# Mutating a nanobody against a bacterial nucleotidyltransferase

The target is a nucleotidyltransferase, or possibly one domain of it, from the Bacteroidota/Chlorobiota group.

Target sequence: MDKKYALNIAKRFSAEIKNIISAENVILFGSYAKGNYHKWSDIDIAIIVKNSNFDYFDIYKKLGAITLKLDTRIEPIIMDRTKDYSGFIESIKKEGIVIRS

The binder is a nanobody, with this starting sequence: QVQLQESGGGLVQAGGSLRLSCAASEHTRSIMSMGWFRQAPGKEREFVAAIIGRGGYRYYADSVKGRFTISRDNAKRTQYLQMSSLKPEDTAVYYCAARPVPVFNFEEEKYQYWGQGTQVTVSS

Here is the predicted structure of the unmutated complex.
């Protein structure tokens, strides 16, 4: 079951990143949230942060290790909520599936 | 070291169209986000458009939304900026930028790789 599986993976991913990055929200979005996914779809996970006072490259190396362990279709996208010029992050919060708030 | 090469700039009349291209060096497997910035004479460089991550999420500055379209061809490691309904205020040097992470943060200091720029001039 692809959507139920994607939700389980997103929850496990959210738990794994707790000591790597301070996320305000973790949200499953994209095709799995909309219901138009296929077998090869990425599992898009928004990691919403209050600020970017960290090295993105260092964080993504650690996130990559987690995706290798869980599911390589996970695409974590860090989103700085202070840089939401057009309300894109707010639309993801409304239309996505909140995994952690 | 990733190298970016812009092309497609030039002179165009107001209301016209232009397509910019940005090619990345041969193997740039670490490129996860690409985008465009521009700098008009006497002004700060500003964000124009970006395409982010494997899903190709597109984001535009309000000043170009509805007129510009960013796209990419992953096989060619090339991104494109299709500019339509051009205005004199779009006159600027346009810079291609890239980074190895799929982050939704478009501050120019967060981008690692930059092209040398291509001039776009929109006449009245």
């Amino acid at each position: 079951m692809d959507k139920k599986y994607a939700l389980n993976i997103a929850k496990r991913f959210s738990a794994e990143i707790k000591n790597i990055i301070s996320a305000e929200n973790v949200i499953l979005f994209g095709s799995y949230a909309k219901g138009n996914y296929h077998k090869w779809s990425d599992i898009d996970i928004a990691i919403i942060v209050k600020n970017s006072n960290f090295d993105y490259f260092d964080i993504y190396k650690k996130l990559g290790a987690i995706t290798l362990k869980l599911d390589t279709r996970i695409e974590p996208i860090i989103m700085d909520r202070t840089k939401d010029y057009s309300g894109f992050i707010e639309s993801i919060k409304k239309e996505g599936i909140v995994i952690r708030s | 070291q990733v190298q970016l090469q812009e092309s497609g700039g030039g002179l165009v009349q107001a209301g016209g169209s232009l397509r910019l291209s940005c090619a990345a060096s041969e193997h740039t497997r670490s490129i996860m986000s690409m985008g465009w910035f521009r700098q008009a004479p006497g002004k700060e460089r500003e964000f124009v458009a970006a395409i982010i991550g494997r899903g190709g999420y597109r984001y535009y500055a309000d000043s170009v939304k509805g007129r510009f379209t960013i796209s990419r061809d992953n096989a060619k490691r090339t991104q494109y900026l299709q500019m339509s309904s051009l205005k004199p205020e779009d006159t600027a040097v346009y810079y291609c930028a890239a980074r190895p992470v799929p982050v939704f943060n478009f501050e120019e200091e967060k981008y690692q790789y930059w092209g040398q720029g291509t001039q776009v001039t929109v006449s009245s």

The site spans the target's strand from Ile74 to Asp80, a helix carrying Tyr56 and Tyr60, the region around Asp42 and Asp44, and the stretch from Lys83 to Phe88. Numbering is sequential along each chain, with no antibody scheme applied. All structures and binding effects here are computed, and none has been measured.

Every mutation is in the nanobody. Each mutant is made from, and compared with, the current lead, initially the starting design.

## 1. What happens with Gly55 to Lys, Tyr59 to Trp and Val103 to Ile?

In CDR2, Gly55 makes a backbone hydrogen bond to target Glu75, while Tyr59 hydrogen-bonds to target Tyr85 and Ser86 and rests against Phe88. Val103, in CDR3, meets target Tyr56, Tyr60 and Ile78.

The mutant is predicted to bind more weakly. Lys55 and Trp59 lose their predecessors' hydrogen bonds, and Ile103 leaves target Tyr60. The larger side chains may fit less well, though their effects cannot be separated.

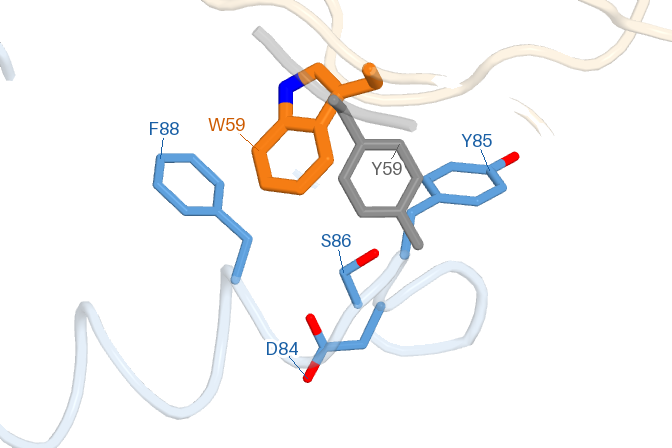
Tyr59 to Trp near target Tyr85, Ser86 and Phe88, with the old side chain gray, the new one orange and the target blue. Here and below, any dashes link polar atoms that lie close in one sampled model; a bond that most other predictions lack is treated as absent in the text.

## 2. What about Gly55 to Ala, Tyr59 to Glu and Phe104 to Gly?

Gly55 and Tyr59 start as above. Phe104, in CDR3, pairs its backbone with target Ile78 and Asp80 and lays its ring against Met79, Phe88 and Ile89.

Predicted binding is reduced. Ala55 keeps its bond, but Glu59 loses target Tyr85, and Gly104 retains only the pairing with target Ile78. Removing both rings probably leaves a greasy surface poorly covered.

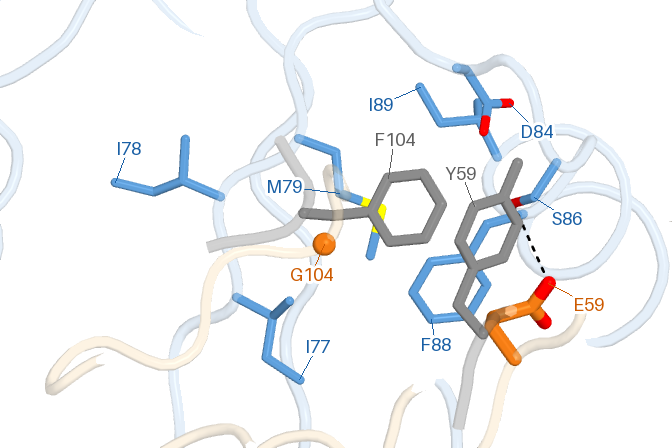
Phe104 to Gly and Tyr59 to Glu, with target Ile78, Met79, Ser86 and Phe88.

## 3. How do Pro100 to Ser and Phe104 to Val fare?

Pro100, in CDR3, leans on target Phe57, and Phe104 lies along the target's strand.

This mutant comes out ahead in the prediction and becomes the current lead. Ser100 has no lasting contact, while Val104 keeps the backbone pairing and touches target Met79 and Asp84. Branched valine favors a strand conformation, which may help, but either mutation could be responsible.

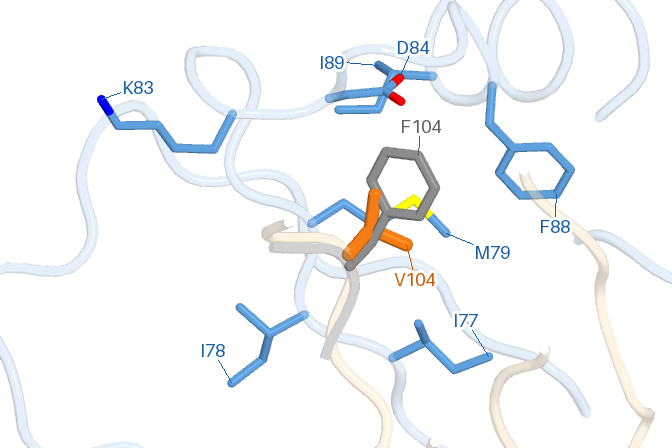
Phe104 to Val among target Ile78, Met79, Asp84 and Phe88.

## 4. What comes of Asn105 to Asp and Glu109 to Ser?

Both are in CDR3. Asn105 hydrogen-bonds to target Ser52 and Tyr56 and lies against Asp80 and Lys83. Glu109 has no regular partner.

Predicted binding is essentially unchanged, so the current lead stays. Asp105 keeps those contacts, and Ser109 makes none. Repulsion from target Asp80 may offset new hydrogen bonds from the binder's Glu107 and Lys110.

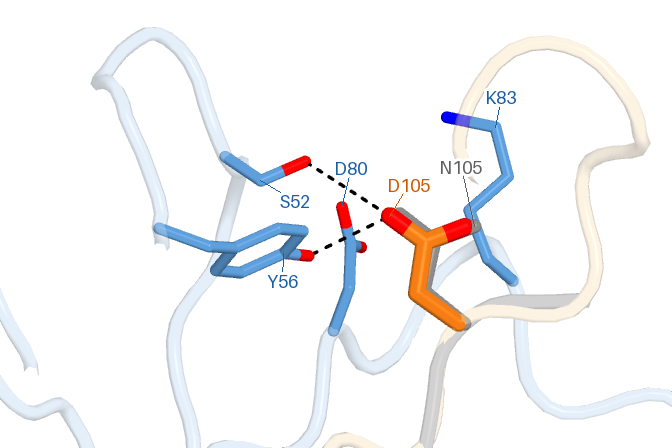
Asn105 to Asp beside target Ser52, Tyr56, Asp80 and Lys83.

## 5. What follows from Arg54 to Met and Phe106 to Tyr?

Arg54, in CDR2, forms a salt bridge with target Asp42 and hydrogen bonds with Arg73, Ile74 and Glu75. Phe106, in CDR3, pairs its backbone with target Lys83 and touches Tyr85.

The mutant falls far behind in the prediction, with no reliable placement on the target. Methionine cannot reproduce arginine's salt bridge, making it a likelier cause than tyrosine's added hydroxyl.

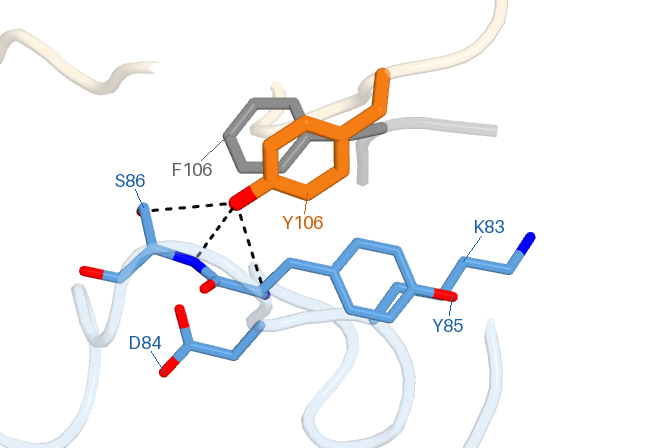
Phe106 to Tyr near target Lys83, Asp84 and Tyr85.

## 6. What do Met32 to Arg, Asn105 to Asp and Phe106 to Ser do?

Met32, in CDR1, only grazes target Glu75. Asn105 bonds to target Ser52 and Tyr56, and Phe106 meets target Lys83 and Tyr85.

The combination is predicted to bind more weakly. Ser106 preserves its contacts, Arg32 finds no partner, and Asp105 touches only target Lys83. Since Asp105 kept its hydrogen bonds in mutant 4, the accompanying mutations may have shifted the loop.

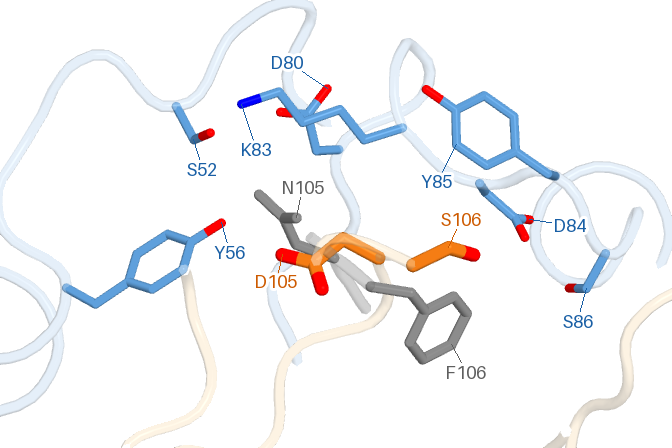
Asn105 to Asp and Phe106 to Ser, with target Ser52, Tyr56, Lys83 and Tyr85.

## 7. What is the effect of Arg58 to Thr and Gln112 to Glu?

Neither Arg58 in CDR2 nor Gln112 in CDR3 touches the target consistently.

The prediction is about level, and neither mutation is kept. The replacements also stay clear of the target, which probably explains why the shift in charge matters little.

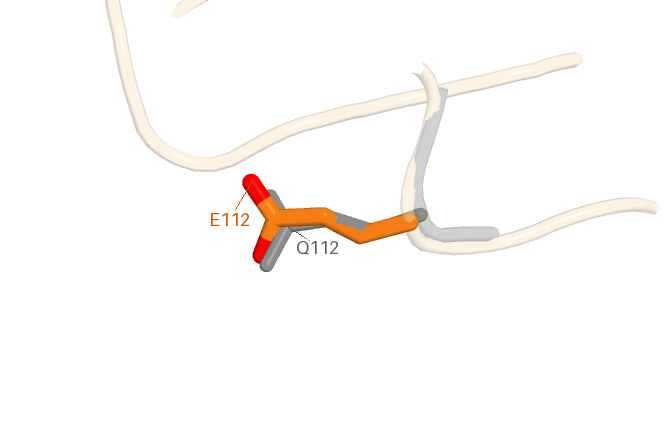
Gln112 to Glu, with no target residue close enough to draw.

## 8. What happens with Tyr57 to Arg and Tyr59 to Phe?

Tyr57, in CDR2, hydrogen-bonds to target Asp44 and nestles against Phe29 and Ile77. Tyr59 now simply rests on target Ser86 and Phe88.

Predicted binding holds roughly steady, leaving the current lead in place. Arg57 loses target Ile77 but still reaches Phe29 and forms a salt bridge with Asp44, plausibly an even trade. Phe59 keeps a ring against target Phe88.

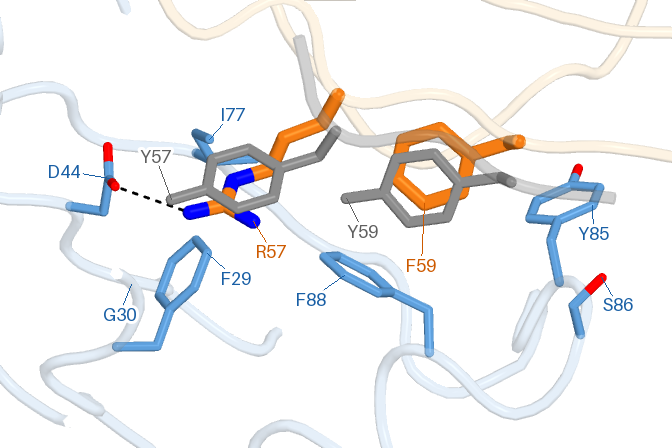
Tyr57 to Arg and Tyr59 to Phe, with target Phe29, Asp44, Ile77 and Phe88.

## 9. How do Tyr57 to Asn, Val103 to Leu and Glu107 to Leu fare?

Tyr57 reaches target Phe29, Asp44 and Ile77, and Val103 fits against target Tyr56, Tyr60 and Ile78. Glu107 forms a salt bridge with target Lys83.

The mutant is predicted to bind much more weakly, and its position is uncertain. Asparagine may be too short, Leu103 may crowd its neighbors, and Leu107 cannot pair with a charge. Any of these could contribute.

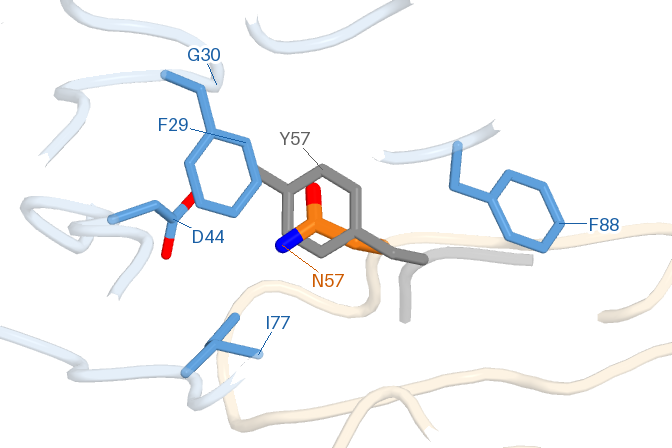
Tyr57 to Asn near target Phe29, Asp44 and Ile77.

## 10. What about Arg54 to Tyr and Val101 to Ile?

Arg54 engages target Asp42 and the start of the strand. Val101, in CDR3, touches target Tyr56 and Tyr60.

Predicted binding is sharply reduced. Tyr54 still lies against target Asp42 and Glu75, but the salt bridge and the bonds to Arg73 and Ile74 vanish. Ile101 keeps its contacts and adds target Phe57, so losing arginine is the likelier cause.

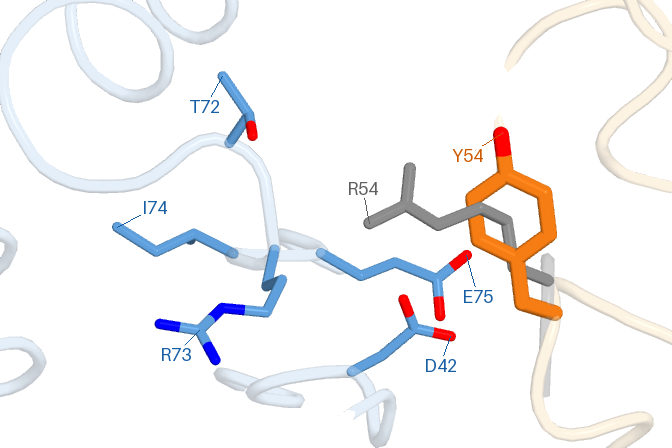
Arg54 to Tyr beside target Asp42, Arg73, Ile74 and Glu75.

## 11. What comes of Gly53 to Ala, Gly55 to Ile and Asn105 to Ser?

These CDR2 glycines flank Arg54 and only brush the target around Glu75. Asn105 hydrogen-bonds to target Ser52 and Tyr56.

This mutant comes out far behind in the prediction, without a dependable bound arrangement. Glycine allows bends that other residues resist, so the mutations may distort the turn presenting Arg54. The shorter Ser105 could also matter.

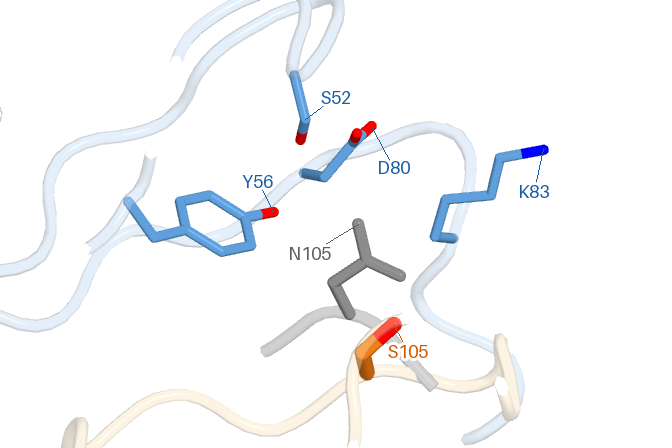
Asn105 to Ser, laid onto the current lead's pose near target Ser52, Tyr56 and Asp80.

## 12. What do Ile52 to Val, Phe106 to Ser and Gln112 to Glu do?

Ile52, in CDR2, and Gln112 have no lasting target contact. Phe106 meets target Lys83 and Tyr85.

Predicted binding is improved, and all three mutations enter the current lead. Val52 and Glu112 remain off the target, and Ser106 keeps its contacts without a ring. The binder's Val104 now reaches target Phe88 and Ile89, suggesting that smaller side chains let CDR3 settle closer.

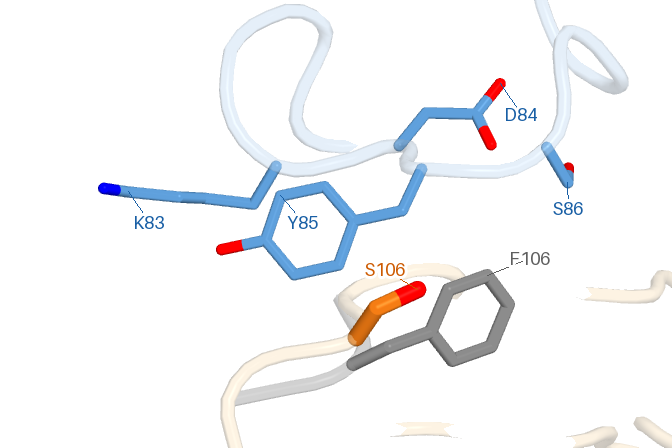
Phe106 to Ser beside target Lys83, Asp84 and Tyr85.

## 13. What follows from Arg29 to Ser and Glu107 to Asp?

Arg29, in CDR1, has no regular target partner. Glu107 pairs with target Lys83.

There is little change in predicted binding, and the current lead stands. Ser29 stays off the target and Asp107 keeps the salt bridge, so either length of acid seems adequate.

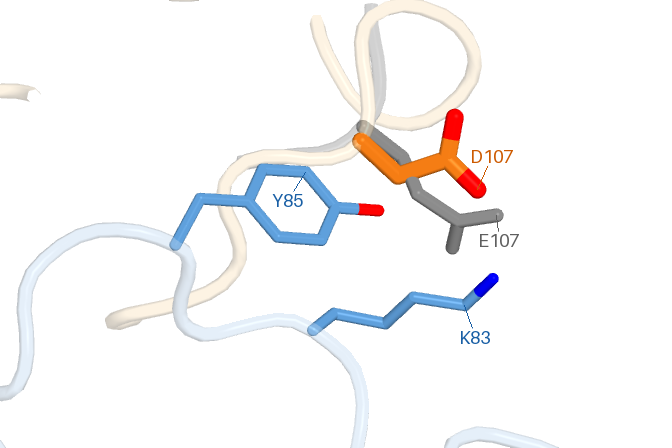
Glu107 to Asp near target Lys83 and Tyr85.

## 14. What is the effect of Arg54 to Leu and Tyr59 to Asp?

Arg54 holds its salt bridge to target Asp42, while Tyr59 lies against target Ser86 and Phe88.

The mutant is predicted to bind far more weakly, and no trustworthy complex emerges. As with methionine and tyrosine, losing the positive charge at position 54 is a likely reason. Asp59 also puts a charge where a ring met the target.

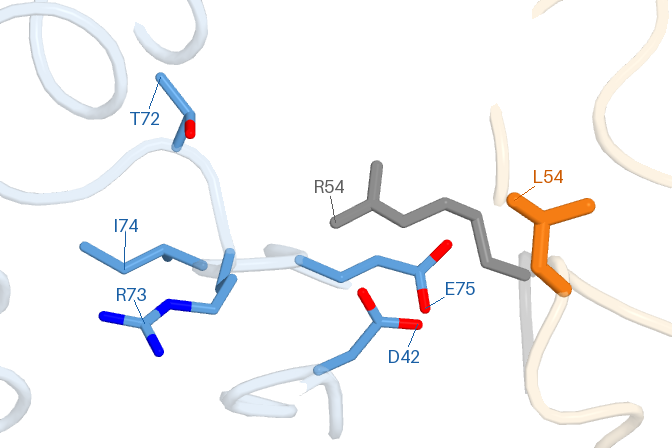
Arg54 to Leu, laid onto the current lead's pose near target Asp42, Ile74 and Glu75.

## 15. How do Pro102 to Phe and Glu107 to Val fare?

Pro102, in CDR3, sits against target Tyr60 and hydrogen-bonds to it through the backbone. Glu107 pairs with target Lys83.

Predicted binding is greatly reduced, and the nanobody cannot be placed with confidence. Phenylalanine may be too bulky or remove a constraint on the loop, while valine cannot form the salt bridge.

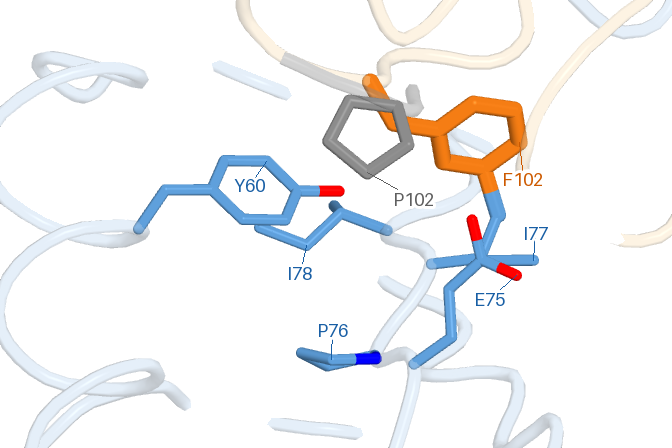
Pro102 to Phe among target Tyr60, Pro76, Ile77 and Ile78.

## 16. What happens with Asn105 to Asp and Glu109 to Ser in this background?

Asn105 bonds to target Ser52 and Tyr56 and touches Asp80 and Lys83. Glu109 still lacks a partner.

The mutant is predicted to bind more tightly and becomes the current lead. Asp105 bonds to target Tyr56 and no longer lies against Asp80, while Ser109 makes no contact. The binder's framework residue Asp62 gains hydrogen bonds to target Ser86. This pair made little difference in mutant 4, so the intervening mutations may allow a fit that avoids the repulsion.

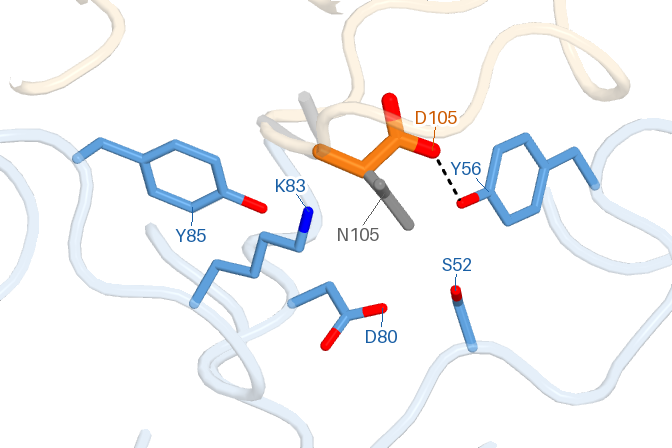
Asn105 to Asp with target Ser52, Tyr56, Asp80 and Lys83.

## 17. What about Val52 to Asn, Pro102 to Trp and Lys110 to Ile?

Val52 just grazes target Ile77, and Pro102 meets target Tyr60. Lys110, in CDR3, hydrogen-bonds to the backbone of target Ser52 and Phe54 and lies along Tyr56.

The prediction puts this mutant far behind, with its binding position unresolved. A large ring at position 102 is again suspect, but isoleucine also cannot supply lysine's hydrogen bonds, and polar Asn52 may contribute.

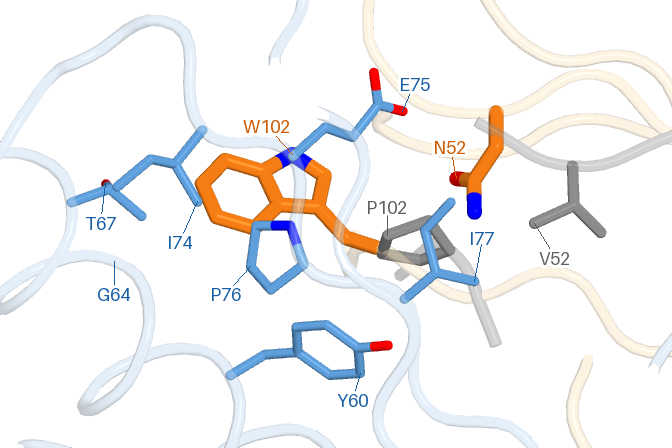
Pro102 to Trp and Val52 to Asn near target Tyr60, Glu75, Pro76 and Ile77.

## 18. What comes of Arg58 to Thr, Asp105 to Asn and Lys110 to Val?

Arg58 lightly touches target Phe88, Asp105 bonds to target Tyr56, and Lys110 reaches the backbone of target Ser52 and Phe54.

Predicted binding is reduced. Thr58 changes little and Asn105 keeps the bond to target Tyr56, but Val110 loses lysine's hydrogen bonds. The binder's Asp62 also lets go of target Ser86. Those losses probably outweigh the backbone bonds that Arg54 regains.

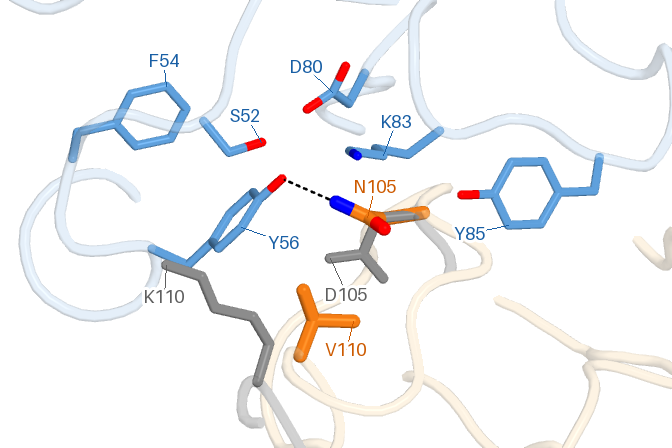
Asp105 to Asn and Lys110 to Val, with target Ser52, Phe54, Tyr56 and Asp80.

## What does this target want from a binder?

The best design overall is mutant 16, with a confidently modelled interface and much tighter predicted binding than the start. It carries Ile52 to Val, Pro100 to Ser, Phe104 to Val, Asn105 to Asp, Phe106 to Ser, Glu109 to Ser and Gln112 to Glu.

Final sequence: QVQLQESGGGLVQAGGSLRLSCAASEHTRSIMSMGWFRQAPGKEREFVAAIVGRGGYRYYADSVKGRFTISRDNAKRTQYLQMSSLKPEDTAVYYCAARSVPVVDSEESKYEYWGQGTQVTVSS

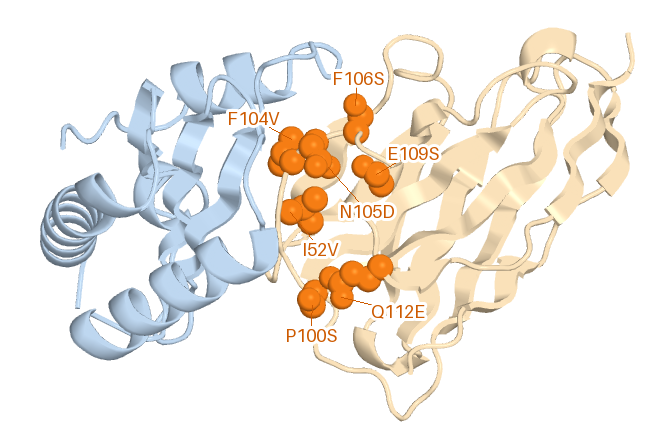
The final complex, with the target pale blue, the binder pale orange and the mutated side chains as orange spheres.

Mutations always came in groups, so individual preferences are inferences. In CDR2, the predictions favor Arg54 against target Asp42, with glycines on either side. Position 57 suits a long hydrogen-bond donor, tyrosine or arginine, that reaches target Phe29 and Asp44. Position 59 suits tyrosine or phenylalanine against target Phe88, while framework Asp62 bonds to target Ser86.

In CDR3, they favor compact, nonpolar Val101, Pro102 and Val103 against the target's helix tyrosines, and Val104 pairing its backbone with target Ile78 and Asp80. Asp105 suits target Tyr56 when it can stay clear of Asp80, serine suffices at position 106, and Lys110 supplies bonds to the target's backbone. An acid at position 107 appears worth keeping, although its salt bridge is not among the final contacts.

The predictions disfavor uncharged replacements for Arg54, bulky side chains at positions 55 and 102, glycine at 104, acids at 59, and greasy replacements at 107 and 110.